Target, a lipoyl-binding domain-containing protein from a Bacillota bacterium (possibly one domain of it): MKIKPRFVELKVPLLTGDETLMTVGEWLVTVGDPVEIDQDLVELIFDDETFRLPSPLDGVLVAIETETGLMVEPGQVLAILEMY

Starting binder, a nanobody of 126 residues: QVQLQESGGGLVQAGGSLRLSCAASGSTFSIRAMGWYRQAPGKEREFVAGILGKTITAYADSVKGRFTISRDNAKNTVYLQMNSLKPEDTAVYYCAVNTESLLGLGIDEEEDYDYWGQGTQVTVSS

Modelled complex:
């Protein structure tokens, strides 16, 4: 039996109900790292506040789609995770 | 709603190369995975290559090392560079995309692709 990998996109959340731009701050993990559900993966900067976005699953970070310093909007893909 | 238009097919001698393109239009911001399938006469449609994001790719064993998939997100276009072509690569090539929000998606799972192009004929002669 072949087990094919399944992927989930980590996306910028809608924090306030407004279409507000955020900036990607520090990535707290590196491509290839195992991740656990609720583990903080990346910081998002909104006004003067920093928010940490947690992993929705146990798996592996397989790609960073949006690098530190870039402006992003809700729904934009930040990373791709491979599910265990 | 997404519309897909393939181009770049044609007749080529064995050992030659072709580059297929597929341009997406419509609600393109929702596109997740993009891929290529092919169907030869009398055969079932088969996966050729797929791409998720910028770098996550999968290939059928029969094309690995000869074909390269890539995408240009600014143009919502996926490409298939086909090198070292063989007569058995003769088929209609279809572009497909996944736009559905699913709990996890596979790049090479046909049922995950919800929009399909009309196909472009590739014919490889001896």
């Amino acid at each position: 039996m072949k087990i094919k990998p399944r992927f989930v996109e980590l996306k910028v959340p809608l924090l306030t109900g407004d279409e507000t731009l955020m900036t990607v701050g520090e990535w707290l993990v590196t491509v290839g790292d195992p991740v656990e559900i609720d583990q903080d993966l990346v910081e998002l900067i909104f006004d003067d506040e920093t928010f940490r976005l947690p992993s929705p699953l146990d798996g592996v970070l397989v790609a960073i789609e949006t690098e530190t310093g870039l402006m992003v909007e809700p729904g934009q893909v930040l990373a791709i995770l491979e599910m265990y | 709603q997404v519309q897909l238009q393939e181009s770049g097919g044609g007749l080529v001698q064995a050992g030659g190369s072709l580059r297929l393109s597929c341009a997406a239009s419509g609600s393109t911001f929702s596109i997740r995975a993009m891929g290529w399938y092919r169907q030869a006469p009398g055969k079932e449609r088969e996966f050729v290559a797929g791409i998720l994001g910028k770098t996550i790719t999968a290939y059928a064993d029969s094309v690995k090392g000869r074909f390269t998939i890539s995408r240009d997100n600014a143009k919502n276009t996926v490409y298939l560079q086909m090198n070292s072509l063989k007569p058995e690569d003769t088929a209609v090539y279809y572009c497909a995309v996944n736009t559905e929000s699913l709990l996890g998606l596979g790049i090479d799972e046909e049922e995950d692709y919800d929009y399909w192009g009309q196909g472009t004929q590739v014919t490889v002669s001896s």

The site comprised the target's strand residues R6, F7, V8, E9, K11, V62, A63, I80 and M83 and its loop residues K4, P5 and E65. Numbering runs sequentially along each chain, without an antibody scheme, and every mutation is in the binder. All structures and effects came from computational modelling and comparison of the predicted interfaces, not from measurement.

At the start, CDR2 laid L52 and I56 against target F7 and I80, while K54 hydrogen bonded to target E65. CDR3 ran along target K4, R6 and F7, and R32 in CDR1 formed a salt bridge with target E9. This nanobody was the first reference, meaning the best design so far, on which each new design was built and against which it was compared.

The first design was I56→N + G104→S + D112→G. I56 had packed against target F7, V62, A63 and I80, while in CDR3 the G104 backbone hydrogen bonded to target R6 and D112 formed a salt bridge with it. The design scored far below the reference and could not be placed reliably on the target. A polar amide on a hydrophobic patch is a plausible cause, though the two CDR3 mutations may have contributed.

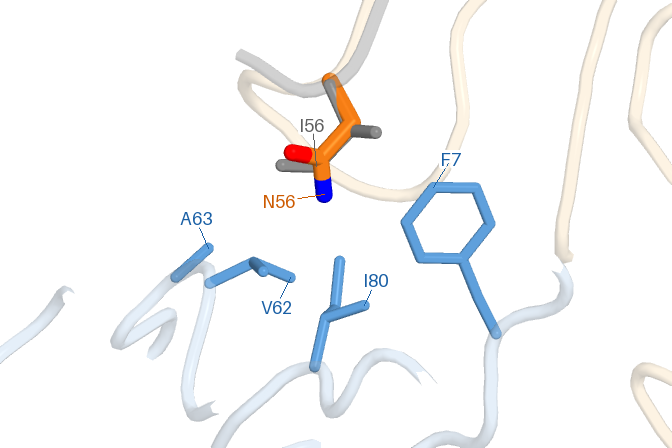
I56→N laid onto the earlier pose near target F7, V62, A63 and I80, with the old side chain gray, the new one orange and target residues blue. Each close-up shows one of several predicted models, with close polar atoms joined by dashes; only those that persist from model to model count as bonds in the text.

D108→S shortened a CDR3 residue that had leaned on target K4 and paired with its charge. The mutation was predicted to be neutral, and the reference stayed. Serine only grazed K4, and I107 lost its packing on target F7. E109, already salt bridged to K4, now packed against it too, which may have made up for the missing aspartate.

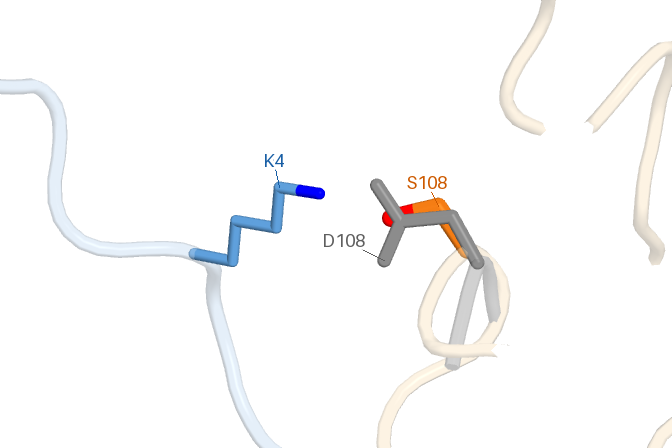
D108→S beside target K4.

I56→P + L105→Y altered the CDR2 residue on the hydrophobic patch and a CDR3 residue whose backbone hydrogen bonded to that of target F7. Computed binding went down sharply, and no dependable pose emerged. Proline restricts the backbone and tyrosine adds bulk, so either could have disturbed its loop.

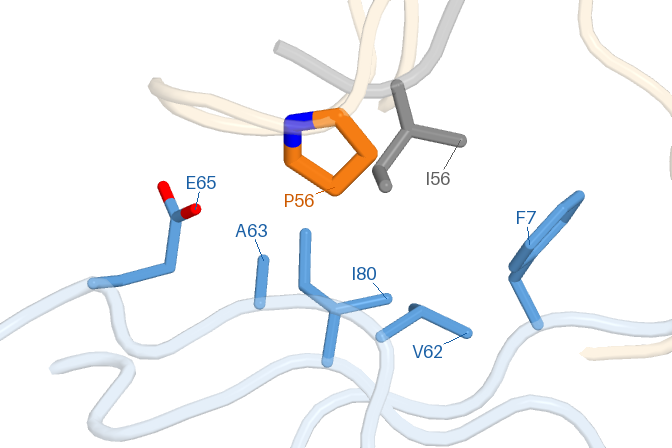
I56→P with target F7, V62, A63, E65 and I80.

In I56→R + L103→R, arginines replaced the same patch-facing isoleucine and a CDR3 leucine that had just brushed target R6. This design ranked much lower, with its binding mode unresolved. One charge would have faced nonpolar side chains and the other a target arginine, both probably unfavorable.

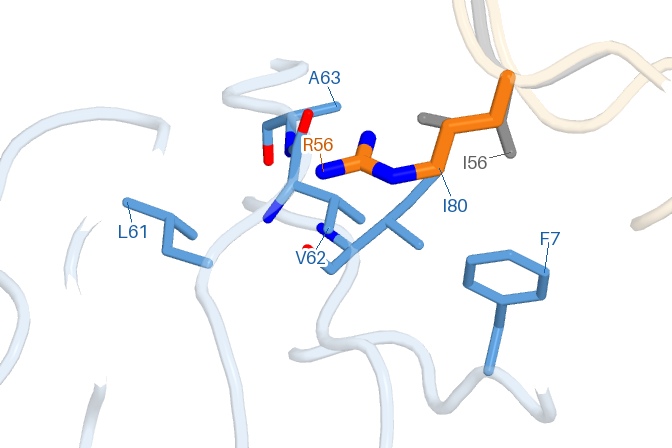
I56→R laid onto the earlier pose near target F7, L61, V62, A63 and I80.

D108→W put a large aromatic ring in place of the aspartate paired with target K4. The effect was predicted to be deleterious, and the pose became uncertain. Since serine had been tolerated here, the bulk of tryptophan seemed a likelier cause than the lost charge.

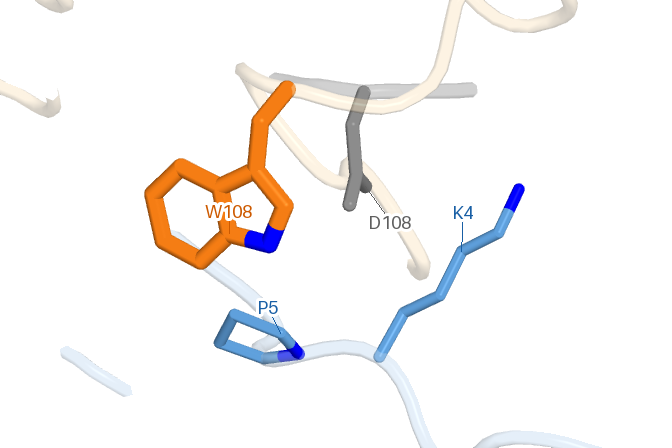
D108→W next to target K4 and P5.

L103→G removed the side chain that had made only glancing contact with target R6. The modelled interface improved greatly, and this design became the reference. Glycine itself held no steady contact, but its surroundings shifted. L105 now packed on target F7, and E100 formed a salt bridge with target K11 while approaching the like charge of target E9. Gone were the salt bridge from R32 to target E9, the hydrogen bond from G104 to target R6 and the packing of I107 on F7. Glycine may have let CDR3 settle into a more favorable shape, as the exchange of contacts alone does not explain so large a gain.

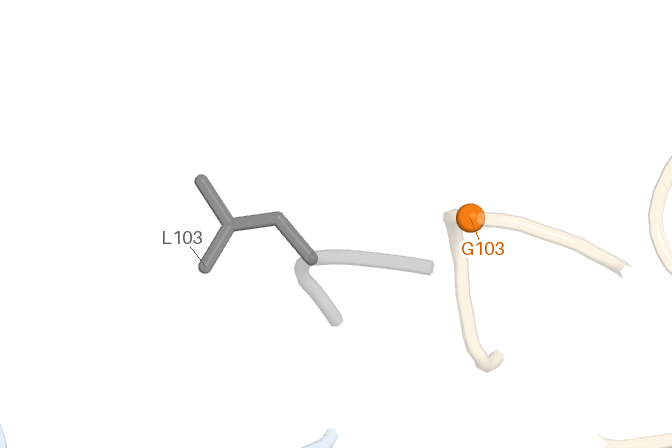
L103→G, with the old binder laid onto the new pose and no target residue near enough to draw.

Next came I56→V + L105→I + G106→I + E109→D. I56 had covered the hydrophobic patch, and L105 had made its backbone bond to target F7 while packing on target F7 and E9. G106 had scarcely reached F7, and E109 had packed and paired with target K4. The design scored above the reference and replaced it.

V56 kept target F7 and I80 but gave up V62 and A63, I105 kept only the backbone bond, and D109 had no steady contact. I106 now packed against target K4 and R6. Elsewhere, L52 reached target E9, T55 hydrogen bonded to target E65 and I107 returned to F7, while E100 left target E9 and K11. Lysine and arginine have long aliphatic stems that suit an isoleucine neighbor, so I106 may have helped, although no design tested it alone.

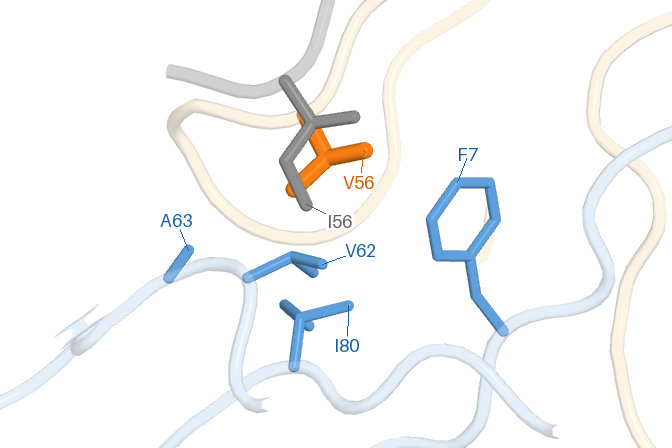
I56→V with target F7, V62, A63 and I80.

R32→K exchanged one positive side chain for another in CDR1, where the arginine had rested against target E9. The design ranked lower. Lysine kept that packing and added a salt bridge to E9, but it also sat close to target K11. Repulsion between the two lysines may have outweighed the new pairing.

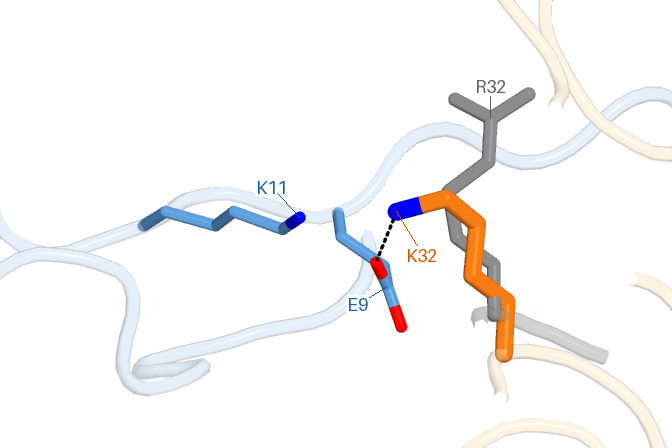
R32→K near target E9 and K11.

T55→D + D108→W changed the CDR2 threonine hydrogen bonded to target E65 and the aspartate paired with target K4. Computed binding fell steeply, leaving no trustworthy pose. Tryptophan had already been unfavorable alone on the starting design, and an aspartate beside E65 could have added repulsion.

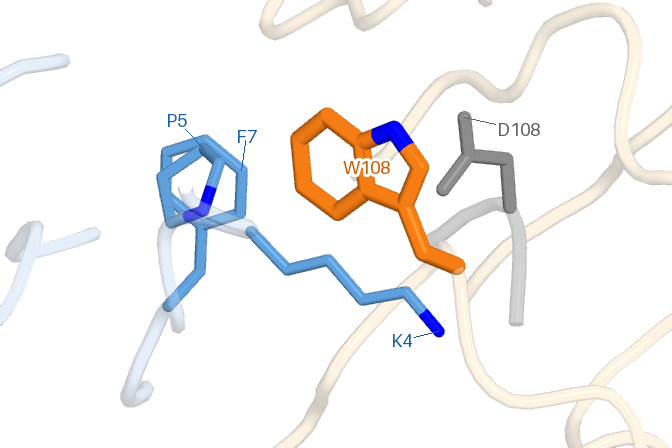
D108→W with target K4, P5 and F7.

S101→D added a negative charge at a CDR3 position with no steady target contact. The design scored about level with the reference, which was kept. The aspartate found no lasting partner either, consistent with the lack of effect.

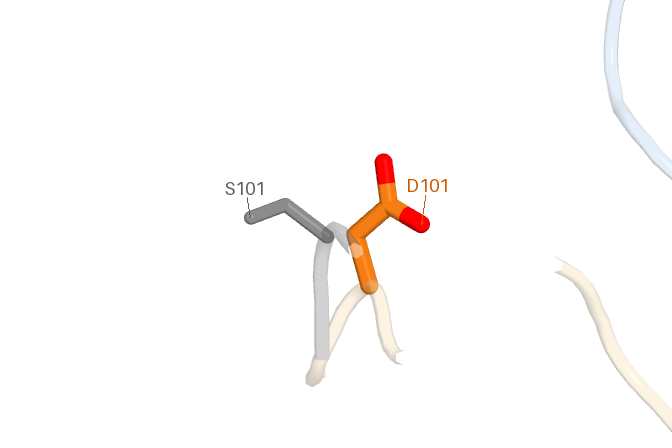
S101→D, with no target residue close enough to be drawn.

L52→N + K54→R involved two CDR2 residues. L52 had packed on target F7, E9 and I80, and K54 had made a backbone hydrogen bond to target E65. The modelled interface deteriorated severely, and the nanobody had no well-defined placement. Arginine preserves both the charge and the backbone groups of lysine, so suspicion fell mainly on the loss of the hydrophobic leucine, though the two were not separated.

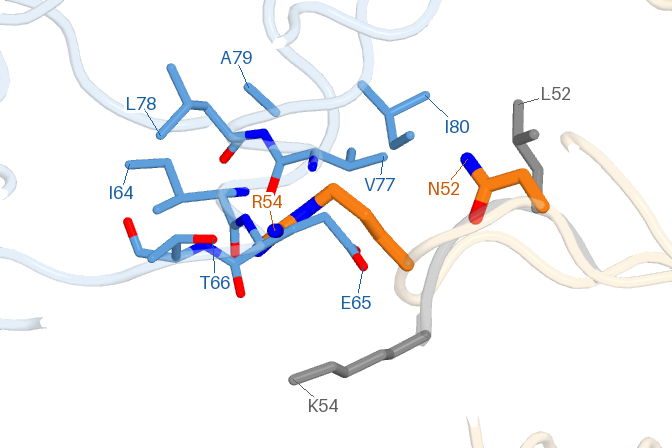
L52→N + K54→R laid onto the earlier pose near target I64, E65, T66, V77, L78, A79 and I80.

G53→E gave a side chain to a CDR2 glycine lying at the edge of contact with target E9, E65 and I80. It was predicted to be deleterious. The glutamate packed on target E9, V77 and I80, which put its charge next to that of E9, and L52 lost its own E9 contact. R32 gained a salt bridge to E9, I105 packed on target F7 and D108 made a backbone hydrogen bond to target K4. These additions apparently did not repay the cost of crowding two carboxylates together.

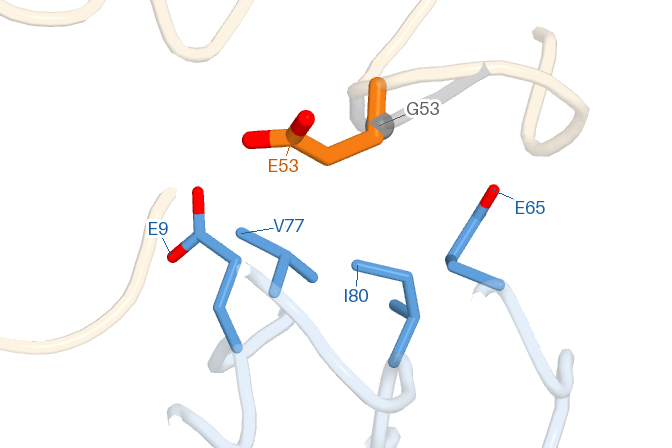
G53→E among target E9, E65, V77 and I80.

V56→Y + I106→Y placed aromatic rings where valine had packed on target F7 and I80 and isoleucine on target K4 and R6. The design scored well below the reference, a large drop with no reliable pose. One or both sites may have lacked room for a tyrosine.

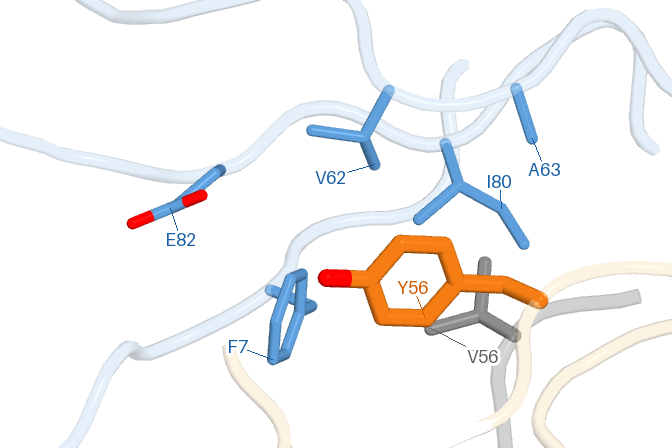
V56→Y with target F7, V62, A63, I80 and E82.

G53→N + K54→M + T55→N + G104→L rewrote the CDR2 turn and one CDR3 position. K54 and T55 had hydrogen bonded to target E65. G53 had lightly touched target E9, E65 and I80, and G104 likewise target R6, F7, V8 and M83. This combination ranked far lower, and its pose was uncertain. Three adjacent changes could have distorted the turn, so little could be concluded about leucine at 104.

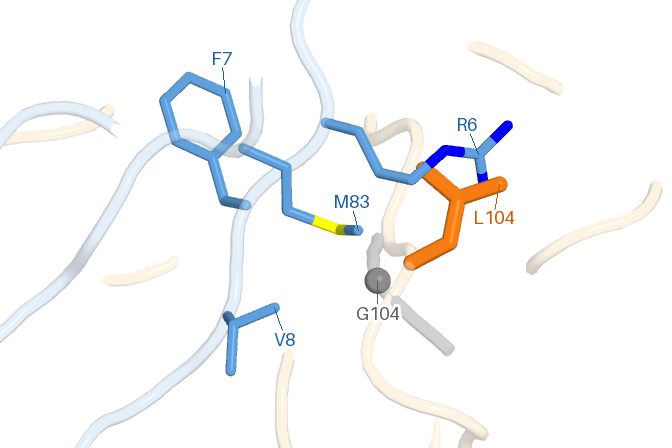
G104→L laid onto the earlier pose near target R6, F7, V8 and M83.

G103→L + G104→V + I106→G + D112→N fell entirely within CDR3. G103 and D112 had held no steady contacts, G104 only faint ones, and I106 had packed on target K4 and R6. Computed binding went down by a wide margin. L103 packed on R6 and N112 stayed out of contact. The backbone bond to target F7 moved from I105 to V104, G106 bonded to the backbone of target P5, and D108 stopped packing on K4. The loop appeared to have slipped along the target strand. Two of these mutations undid changes from earlier improved designs, which probably contributed.

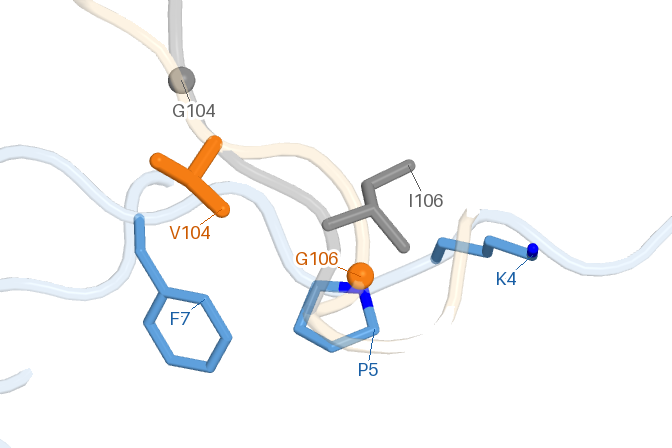
G104→V + I106→G near target K4, P5 and F7, with the old binder laid onto the new pose.

G104→N + I105→M + I106→Q changed the glycine near target R6 and M83, the residue backbone-bonded to target F7, and the isoleucine lying on target K4 and R6. The modelled interface deteriorated. Yet N104 hydrogen bonded to R6 and packed on R6 and M83, M105 kept the backbone bond, and Q106 still lay on K4 and R6. The contacts offered no clear explanation. Perhaps polar or flexible side chains held this stretch less well than branched hydrophobic ones.

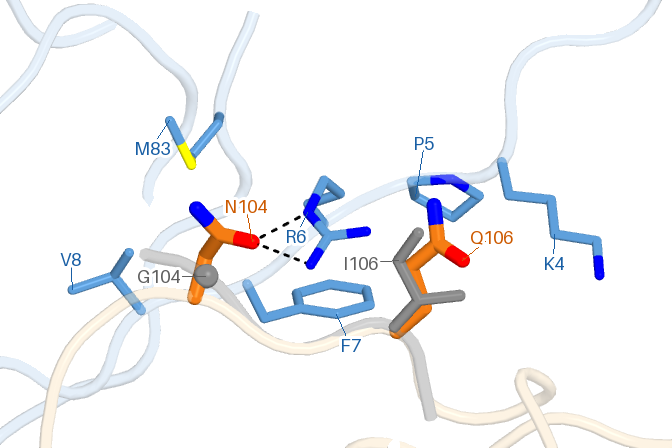
G104→N + I106→Q with target K4, P5, R6, F7, V8 and M83.

R32→K + A33→V + G104→I combined changes in CDR1 and CDR3. R32 had packed on target E9, A33 had no steady contact, and G104 had skimmed target R6, F7, V8 and M83. The set was predicted to be beneficial and was carried forward as the reference.

I104 packed on target R6 and M83, and I105 gained packing on target F7 and E9. K32 again paired with E9 close to target K11, and V33 stayed clear of the target. L52 lost its E9 contact, and T55 its bond to target E65. Because R32→K alone had ranked lower, the gain more likely came from I104 filling space beside M83, from V33 acting within the binder, or from both.

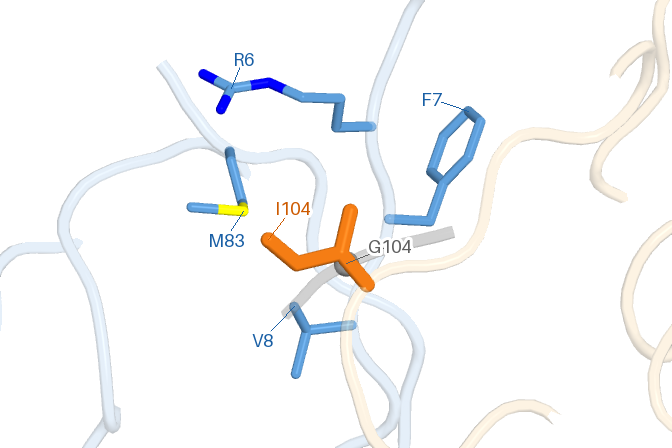
G104→I with target R6, F7, V8 and M83.

N98→L + S101→D changed two CDR3 residues, neither in steady contact with the target. Computed binding went up, making this the new reference. L98 remained off the interface, while D101 formed a salt bridge with target K11, although it also lay near target E9. S101→D alone had been neutral on the previous reference, so its salt bridge may have depended on L98 or on the mutations adopted since, such as K32.

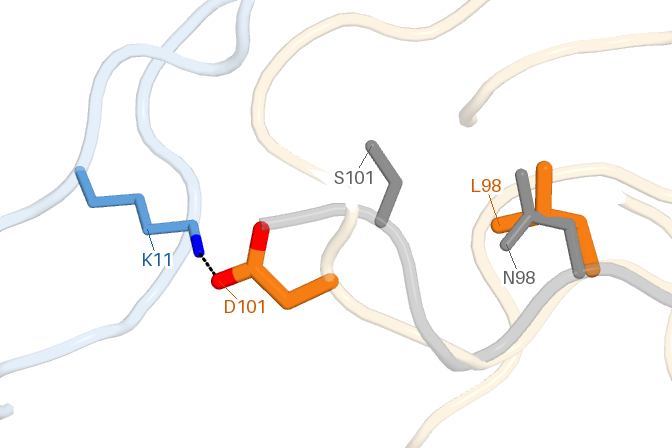
N98→L + S101→D, shown with target K11.

D108→E lengthened the acidic residue that packed and paired with target K4. The ranking was essentially unchanged, and the mutation was not kept. E108 still packed on K4, while the salt bridge passed to D109. As with the earlier serine, a neighboring acid seemed able to compensate.

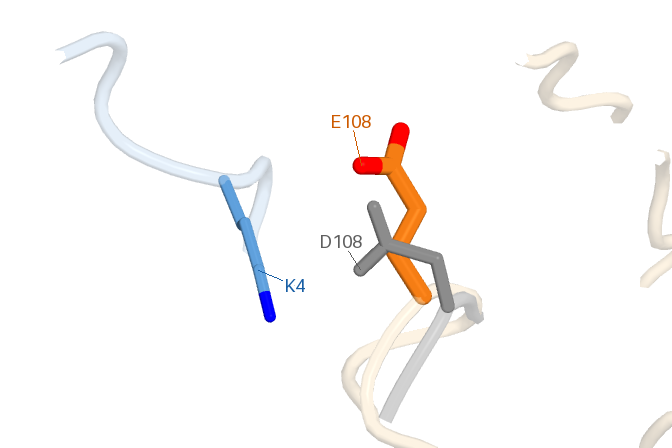
D108→E beside target K4.

The best design overall was the one completed by N98→L + S101→D. It ranked far above the starting nanobody, had a confidently predicted interface, and carried R32→K + A33→V + I56→V + N98→L + S101→D + L103→G + G104→I + L105→I + G106→I + E109→D.

Final sequence: QVQLQESGGGLVQAGGSLRLSCAASGSTFSIKVMGWYRQAPGKEREFVAGILGKTVTAYADSVKGRFTISRDNAKNTVYLQMNSLKPEDTAVYYCAVLTEDLGIIIIDDEEDYDYWGQGTQVTVSS

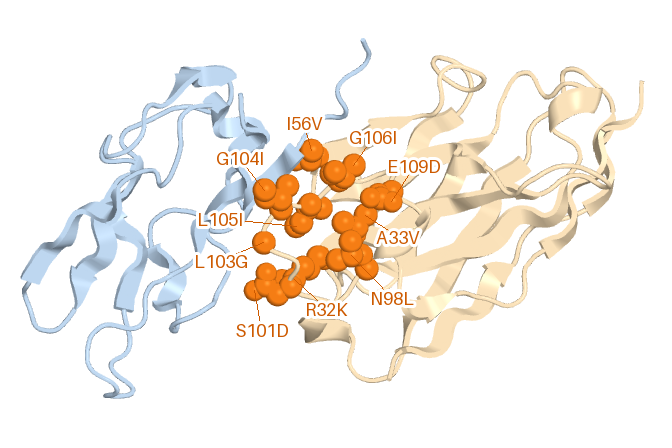
The whole final complex, with the target pale blue, the binder pale orange and side chains that differ from the start as orange spheres.

Taken together, the predictions favored a binder that covers target F7 and I80 with modest aliphatic side chains, here L52 and V56, and keeps K54 hydrogen bonded to target E65. In CDR3 they favored glycine at 103, the only single mutation that raised the ranking, followed by a run of branched hydrophobic residues. I104 lay on target R6 and M83, I105 on F7 and E9, I106 on K4 and R6, and I107 on F7, with the backbone bond to F7 made from position 105. Charged partners completed the interface: K32 for target E9, D101 for target K11 and an acid at 108 or 109 for target K4. The first two appeared only in improved designs that carried other mutations as well.

The predictions argued against tryptophan at 108 and against glutamate at 53, next to target E9. They also disfavored designs with polar, charged, proline or aromatic residues at 56, asparagine at 52, or tyrosine or glutamine at 106, although each of these was tried only alongside other changes.